# Designing a helical minibinder against FlbD

A tyrosine on one helix of the bacterial flagellar protein FlbD was the landmark of this site. Its ring offered a broad nonpolar surface, and nearby ran a strand of alternating greasy and polar side chains. A 72-residue minibinder was modelled across both.

Target sequence: MIPLTRLNGSEVWVNALLIESVEASPDTVVTLSTGRKLVVRETVGEIADRVTDYYRSIGLVRGIRGHRREGGSRDE

Starting binder: SEEEEKEREMRAFIARMMELLRELVKESGSPKLRRKFLNIERAVKNPKSSKKEIVKMILKLLREVHAVLASQ

Predicted complex (target, then binder):
Amino acid sequence: MIPLTRLNGSEVWVNALLIESVEASPDTVVTLSTGRKLVVRETVGEIADRVTDYYRSIGLVRGIRGHRREGGSRDE
Amino acid sequence: SEEEEKEREMRAFIARMMELLRELVKESGSPKLRRKFLNIERAVKNPKSSKKEIVKMILKLLREVHAVLASQ
Repeated sequence: MIPLTRLNGSEVWVNALLIESVEASPDTVVTLSTGRKLVVRETVGEIADRVTDYYRSIGLVRGIRGHRREGGSRDE
Repeated sequence: SEEEEKEREMRAFIARMMELLRELVKESGSPKLRRKFLNIERAVKNPKSSKKEIVKMILKLLREVHAVLASQ
């Protein structure tokens, strides 16, 4: 889940896997796979960062947090 | 202008998402997902391509890659 902020300031938590599209016109519009649209205060760049953080937090992207596989033993 | 700024923001968004997607596709080891990624990369480089459609393609492939990686 990633937090976003509606234009009125209220918080909404969105499953990153449900995001179908993002547009920067004139405010950021996030379209979900259900067809629902959210107009949010975050920039498209902030959404990119949060989507990236989501994928890193679940251990799917190798990086600083990816030590588990290398600490597992075998070289190659 | 405001329009140029929004265009720049969308290009930056696409670039950032393509980098994430490249990493995840590489981690997946899937030739099928790699071919889909390369098709999107080609579309990004084509100036006649719709950015809105490119974003949809990127986010769809992200979901597919997630499903493959989560099944491992």

The structures and binding outcomes here were all computed, and none was measured in an experiment.

The binder made contact through helices 1 and 3. Its L20, L24 and L62 surrounded that tyrosine, target Y55, while its F13 lay against target V22, V44 and A48. Each candidate was built on the baseline, meaning the best design up to that point, and compared with it. Mutations always refer to the binder.

## The target strand and the rim

The first candidate, E23A, shortened a helix 1 glutamate that only grazed target V61. It ranked level with the baseline and was not kept. The alanine made no lasting contact, which suggested that the glutamate contributed little in this design.

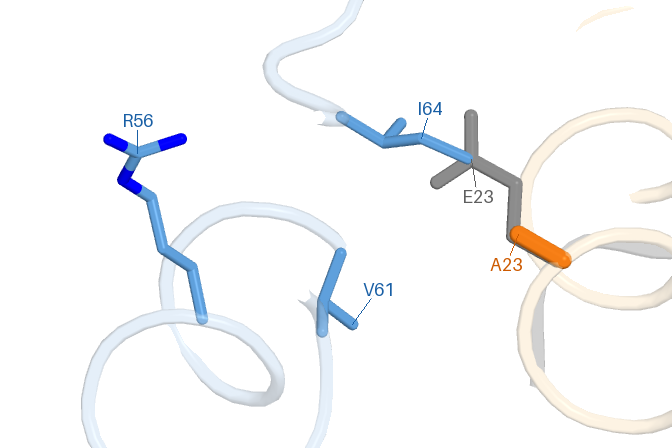
Binder mutation E23A near target R56, V61 and I64, with the old side chain gray, the new one orange and target residues blue. Here and below, any dashes link polar atoms that lie close in one sampled model; the text counts only contacts that most of the models share.

K52I replaced a helix 3 lysine that formed a salt bridge with target E23, on the strand. The change was computed to be neutral, so lysine stayed. Isoleucine rested against the same glutamate, and that packing may have made up for the charge pair, since exposed salt bridges are often worth little.

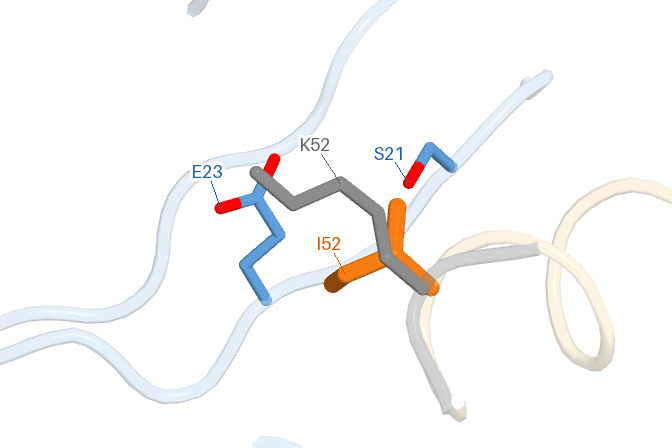
K52I beside target S21 and E23.

E23L and L59Y came together, changing the glutamate near target V61 and a helix 3 leucine that lay on target I19, E20 and S21. This candidate scored far below the baseline. The new leucine reached target I64, and the tyrosine covered target I19, E20 and V22. A hydroxyl pushed against nonpolar surface could have been costly, though neither mutation was tried alone.

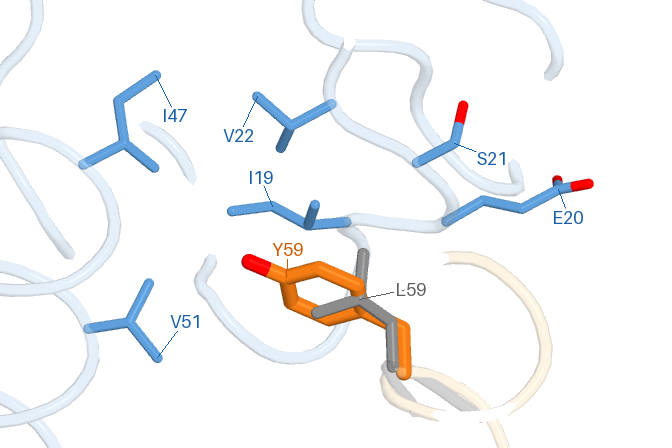
L59Y among target I19, E20, S21, V22, I47 and V51.

K52V with L62G removed both the lysine paired with target E23 and a helix 3 leucine packed against target Y55. The pair ranked much worse. Valine and glycine hardly reached those partners, and binder M10 lost its hold on target E23, A24 and V44. New contacts with target Y55 and R62 elsewhere did not compensate. Since K52I had been tolerated, glycine was the likelier culprit: it leaves a cavity and destabilizes helices.

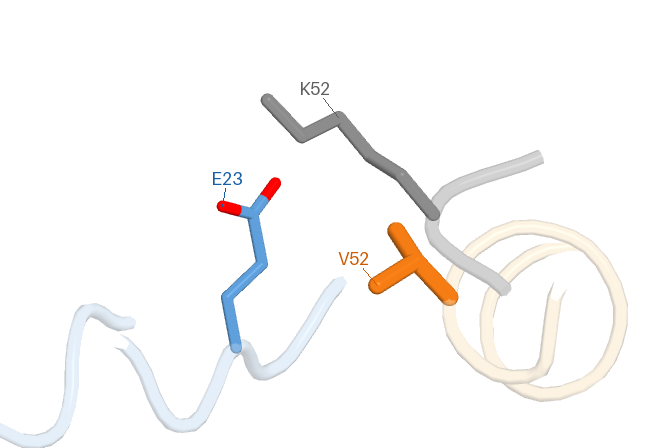
K52V next to target E23.

The next candidate combined L59E, at the leucine on target I19, E20 and S21, with R63S, at a helix 3 arginine hydrogen-bonded to the backbone of target I19. It was computed to be strongly unfavorable. No reliable binding pose emerged, so there were no new contacts to read. A carboxylate beside target E20 and nonpolar I19 was a plausible problem, but the serine's share was unknown.

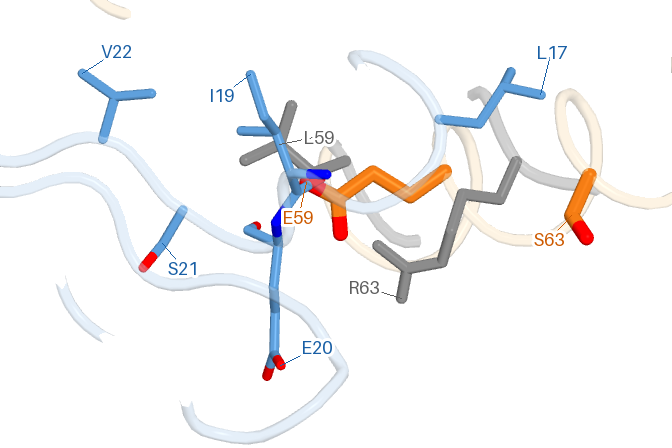
L59E and R63S with target L17, I19, E20, S21 and V22.

## The ends of the binder helices

V65A and L69I lay toward the end of helix 3, where the valine had no stable target contact and the leucine touched target L60. Together they ranked better, and both entered the baseline. Isoleucine still touched target L60, alanine stayed off the target, and binder L20 lost contact with target T52. The contacts did not explain the gain. Alanine's strong preference for helices might have helped, but neither mutation could be credited alone.

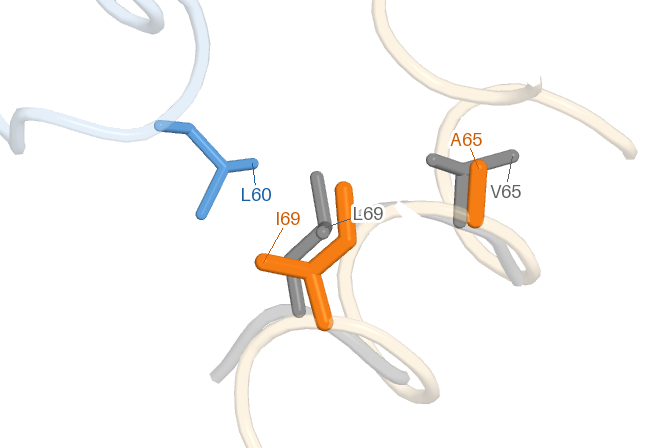
V65A and L69I near target L60.

K6E reversed a charge early in helix 1, where lysine lay along target A24 and P26 and hydrogen-bonded to the P26 backbone. The candidate scored about even with the baseline and was set aside. Glutamate kept the packing without the hydrogen bond, so that bond appeared dispensable. At the far end, binder H66 moved from target L60 to I58.

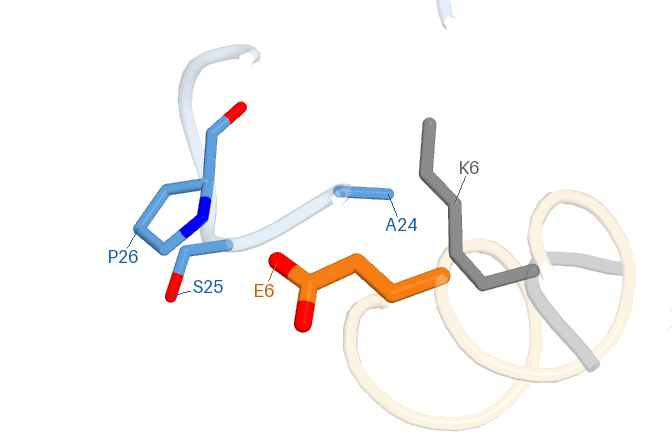
K6E against target A24, S25 and P26.

L24W enlarged a helix 1 leucine touching target Y55, L60 and V61, while H66K replaced a helix 3 histidine touching target L17 and L60. The combination ranked worse. Tryptophan met target Y55, I58 and G59, lysine met target L17 and I58, and binder I69 also let go of target L60. Either the bulky ring or the new charge may have disturbed this nonpolar corner.

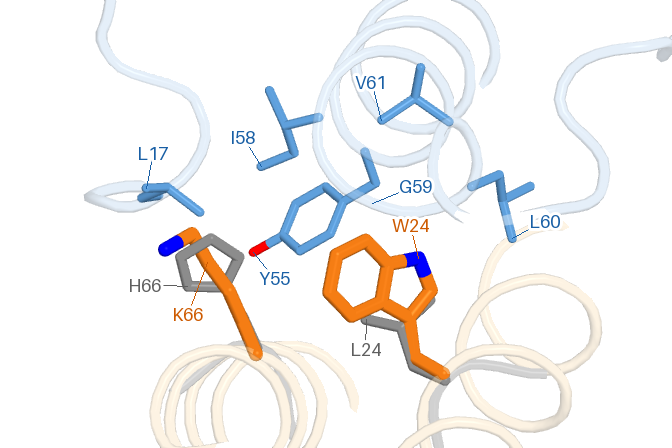
L24W and H66K with target L17, Y55, I58, G59, L60 and V61.

## The middle of the interface and the loop beside it

L59F changed only the leucine lying on target I19, E20 and S21. It scored above the baseline and was carried forward. Phenylalanine kept target I19 and E20 but traded polar S21 for nonpolar V22. Elsewhere, binder L20 regained target T52 and binder E23 paired with target R56, while contacts from binder M10 to target V44 and binder K56 to target S21 faded.

A larger hydrophobic side chain probably filled the space along the strand better. Tyrosine had reached the same residues in a much poorer candidate, which cast suspicion on its hydroxyl, although E23L clouded that comparison.

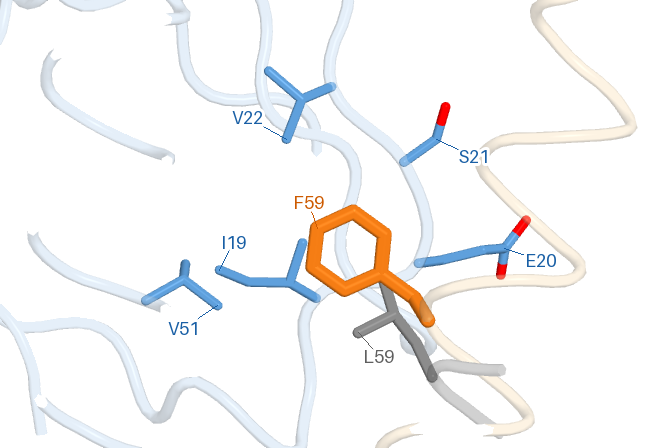
L59F with target I19, E20, S21, V22 and V51.

M10L swapped a helix 1 methionine that rested on target E23 and A24. The mutation was computed to be unfavorable. Leucine lost both partners and only brushed target V44. The longer, unbranched methionine seemed better able to reach the strand.

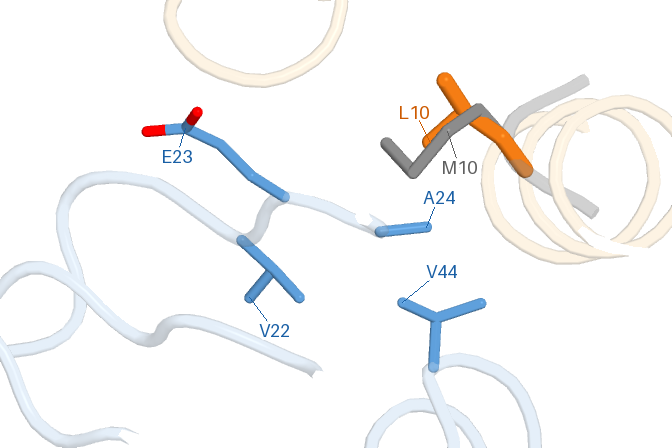
M10L near target V22, E23, A24 and V44.

L20I and I69W altered a helix 1 leucine nestled against target V51, T52 and Y55 and a helix 3 isoleucine that now just skimmed target R62. This candidate fell far below the baseline. Isoleucine at 20 retained only target T52, tryptophan touched target L60, and binder H66 lost target Y55. Branching close to the backbone may have cost position 20 its reach to the tyrosine, though the tryptophan could also have been responsible.

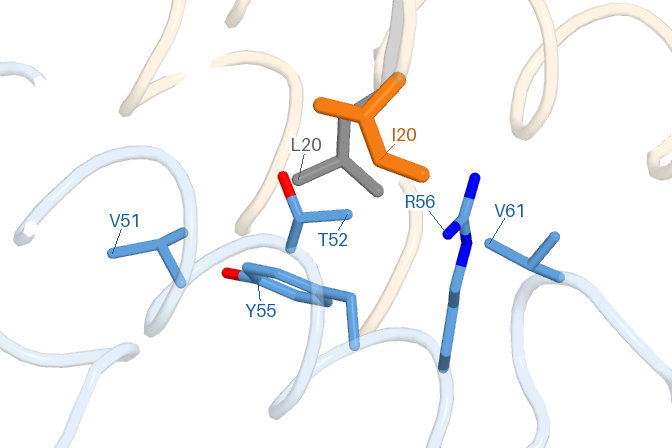
L20I with target V51, T52, Y55, R56 and V61.

K6R returned to the lysine that lay on target A24 and P26 and bonded to the P26 backbone. Its ranking was essentially unchanged, and it was not adopted. Arginine lay on target A24 and S25 without that bond, and binder R16 lost its own bond to the backbone of target G45. Neither seemed critical.

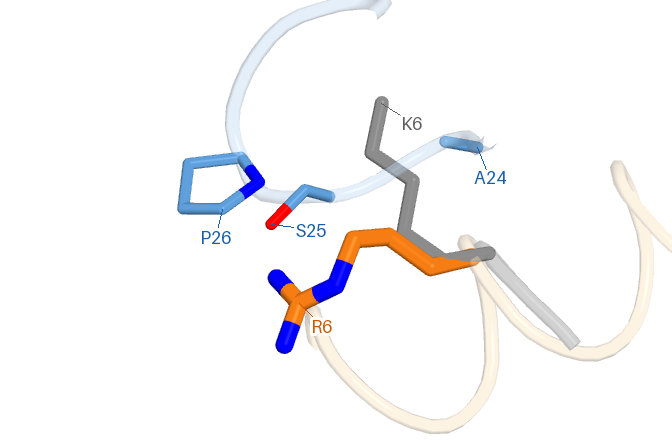
K6R beside target A24, S25 and P26.

K6M put an uncharged chain in place of the same lysine, again at target A24 and P26. It tied with the baseline, so lysine remained. Methionine spread over target A24, S25 and P26. With positive, negative and neutral residues all faring alike, this spot apparently accepted a long side chain regardless of charge.

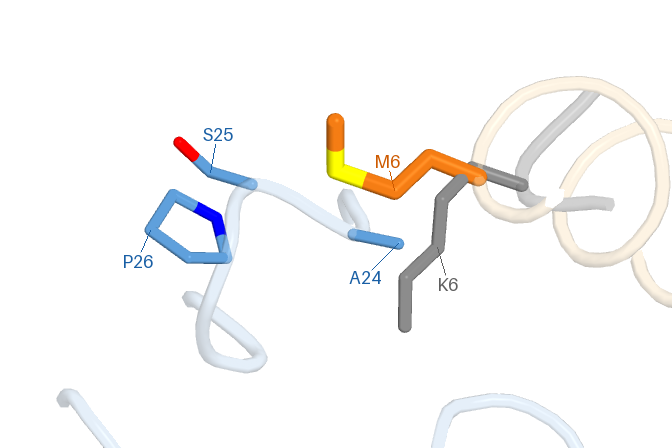
K6M along target A24, S25 and P26.

K52Y and F59Q replaced the lysine salt-bridged to target E23 and the phenylalanine covering target I19, E20 and V22. They ranked far worse, and the complex could not be modelled with confidence. As with the earlier glutamate, a polar residue at 59 probably suited this patch poorly, but both candidates carried a second mutation.

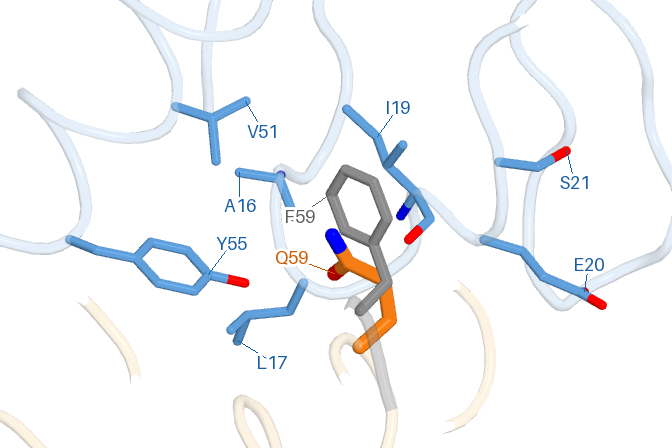
F59Q with target L17, I19, E20, S21, V51 and Y55.

F13Y added a hydroxyl to the helix 1 ring seated on target V22, V44 and A48. That small addition was computed to be highly unfavorable. Tyrosine touched the same residues, while binder M10 shifted from target E23 to V44 and binder E23 lost its salt bridge to target R56. The likely cause was a hydroxyl crowded into a nonpolar pocket, giving up water without gaining a hydrogen bond.

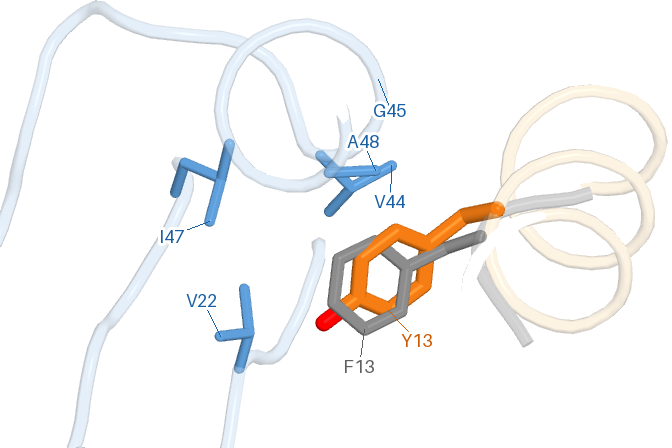
F13Y among target V22, V44, G45, I47 and A48.

## Polar contacts and the edge of the site

R16Q was paired with R63K. On helix 1, R16 had packed on target A48, formed a salt bridge with target D49 and bonded to the target G45 backbone. On helix 3, R63 had touched target L17 and bonded to the target I19 backbone. The candidate scored on a par with the baseline and was not retained. Glutamine kept target A48 and hydrogen-bonded to D49, and lysine kept target L17. The preserved packing and neutral bond apparently sufficed.

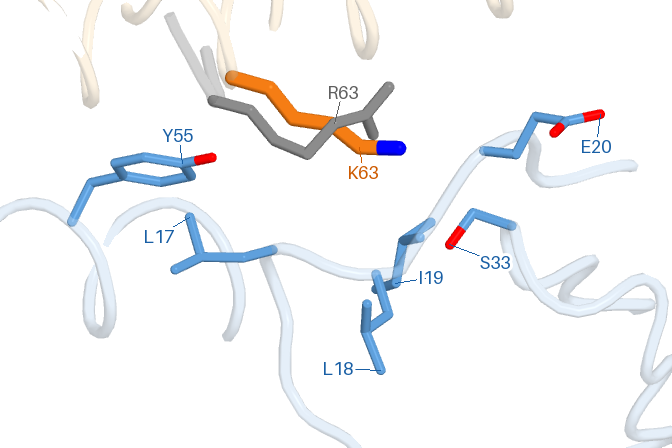
R63K with target L17, L18, I19, E20, S33 and Y55.

K56N shortened a helix 3 lysine in only glancing contact with target E20 and S21. It ranked neither better nor worse, leaving the baseline in place. Asparagine hydrogen-bonded to target S21, but binder K52 lost its salt bridge to target E23, and the two effects may have cancelled.

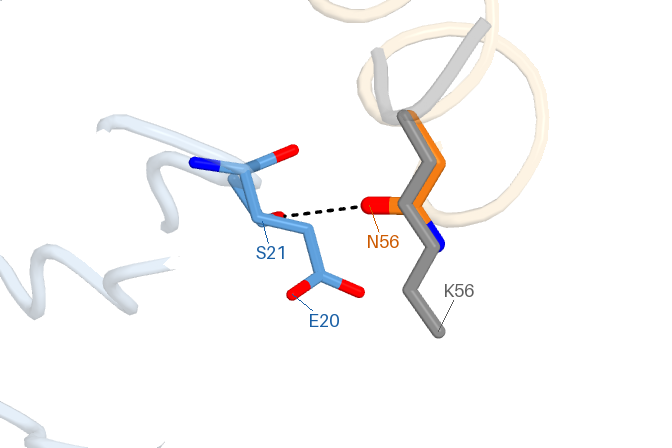
K56N next to target E20 and S21.

R63K was then tried by itself, replacing the arginine on target L17 and the I19 backbone. It was computed to be about neutral and was left out. Lysine made only faint contact with target L17 and Y55, further evidence that the backbone bond was not essential.

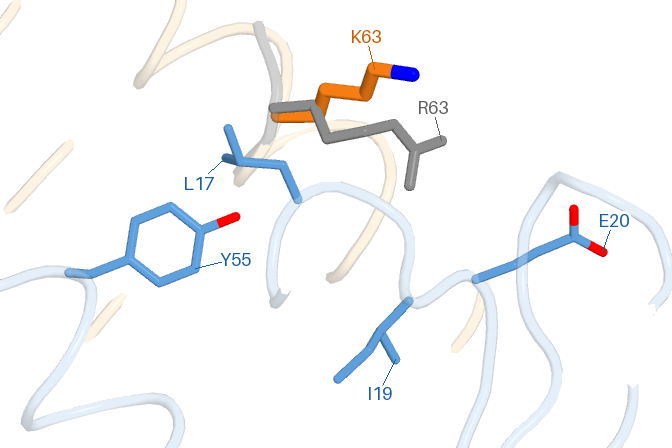
R63K near target L17, I19, E20 and Y55.

A70M lengthened an alanine near the end of helix 3 whose backbone hydrogen-bonded to target R62. It scored much like the baseline, so alanine stayed. Methionine found no lasting partner, suggesting there was little for a longer side chain to grip there.

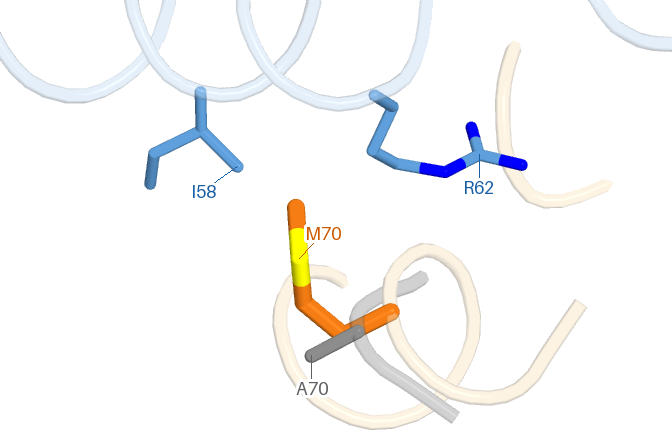
A70M near target I58 and R62.

## What FlbD wants from a binder

The best design carried L59F, V65A and L69I. It ranked far better than the start, with a confidently predicted interface.

Final binder: SEEEEKEREMRAFIARMMELLRELVKESGSPKLRRKFLNIERAVKNPKSSKKEIVKMIFKLLREAHAVIASQ

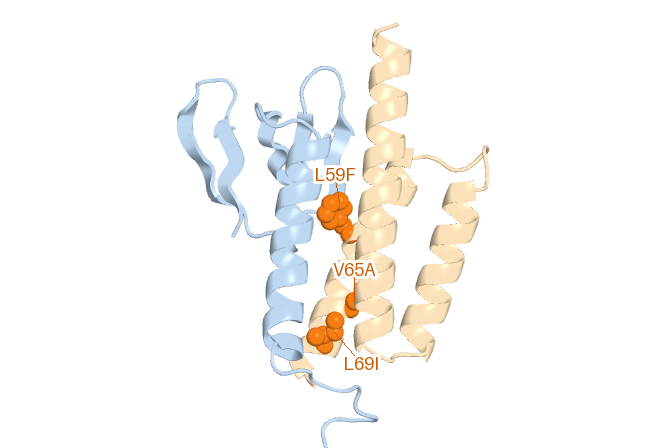
The whole final complex, with the target pale blue, the binder pale orange and the side chains that differ from the start as orange spheres.

The predictions favored phenylalanine at two binder positions: 13, against target V22, V44 and A48, and 59, against target I19, E20 and V22. Methionine was preferred over leucine at binder position 10, where it reached the strand. They also favored keeping binder L20, L24, L62 and H66 around target Y55, and taking A65 with I69, although all of that evidence came from paired mutations.

The polar rim was more forgiving. Binder positions 6, 16, 23, 52, 56, 63 and 70 each accepted at least one substitution with no clear change in predicted binding, and none of the salt bridges tested proved indispensable.

The clearest thing to avoid was a hydroxyl on the ring at binder position 13. With less certainty, the predictions also argued against tyrosine or polar side chains at 59, and against shrinking, enlarging or rebranching the binder leucines that enclosed target Y55.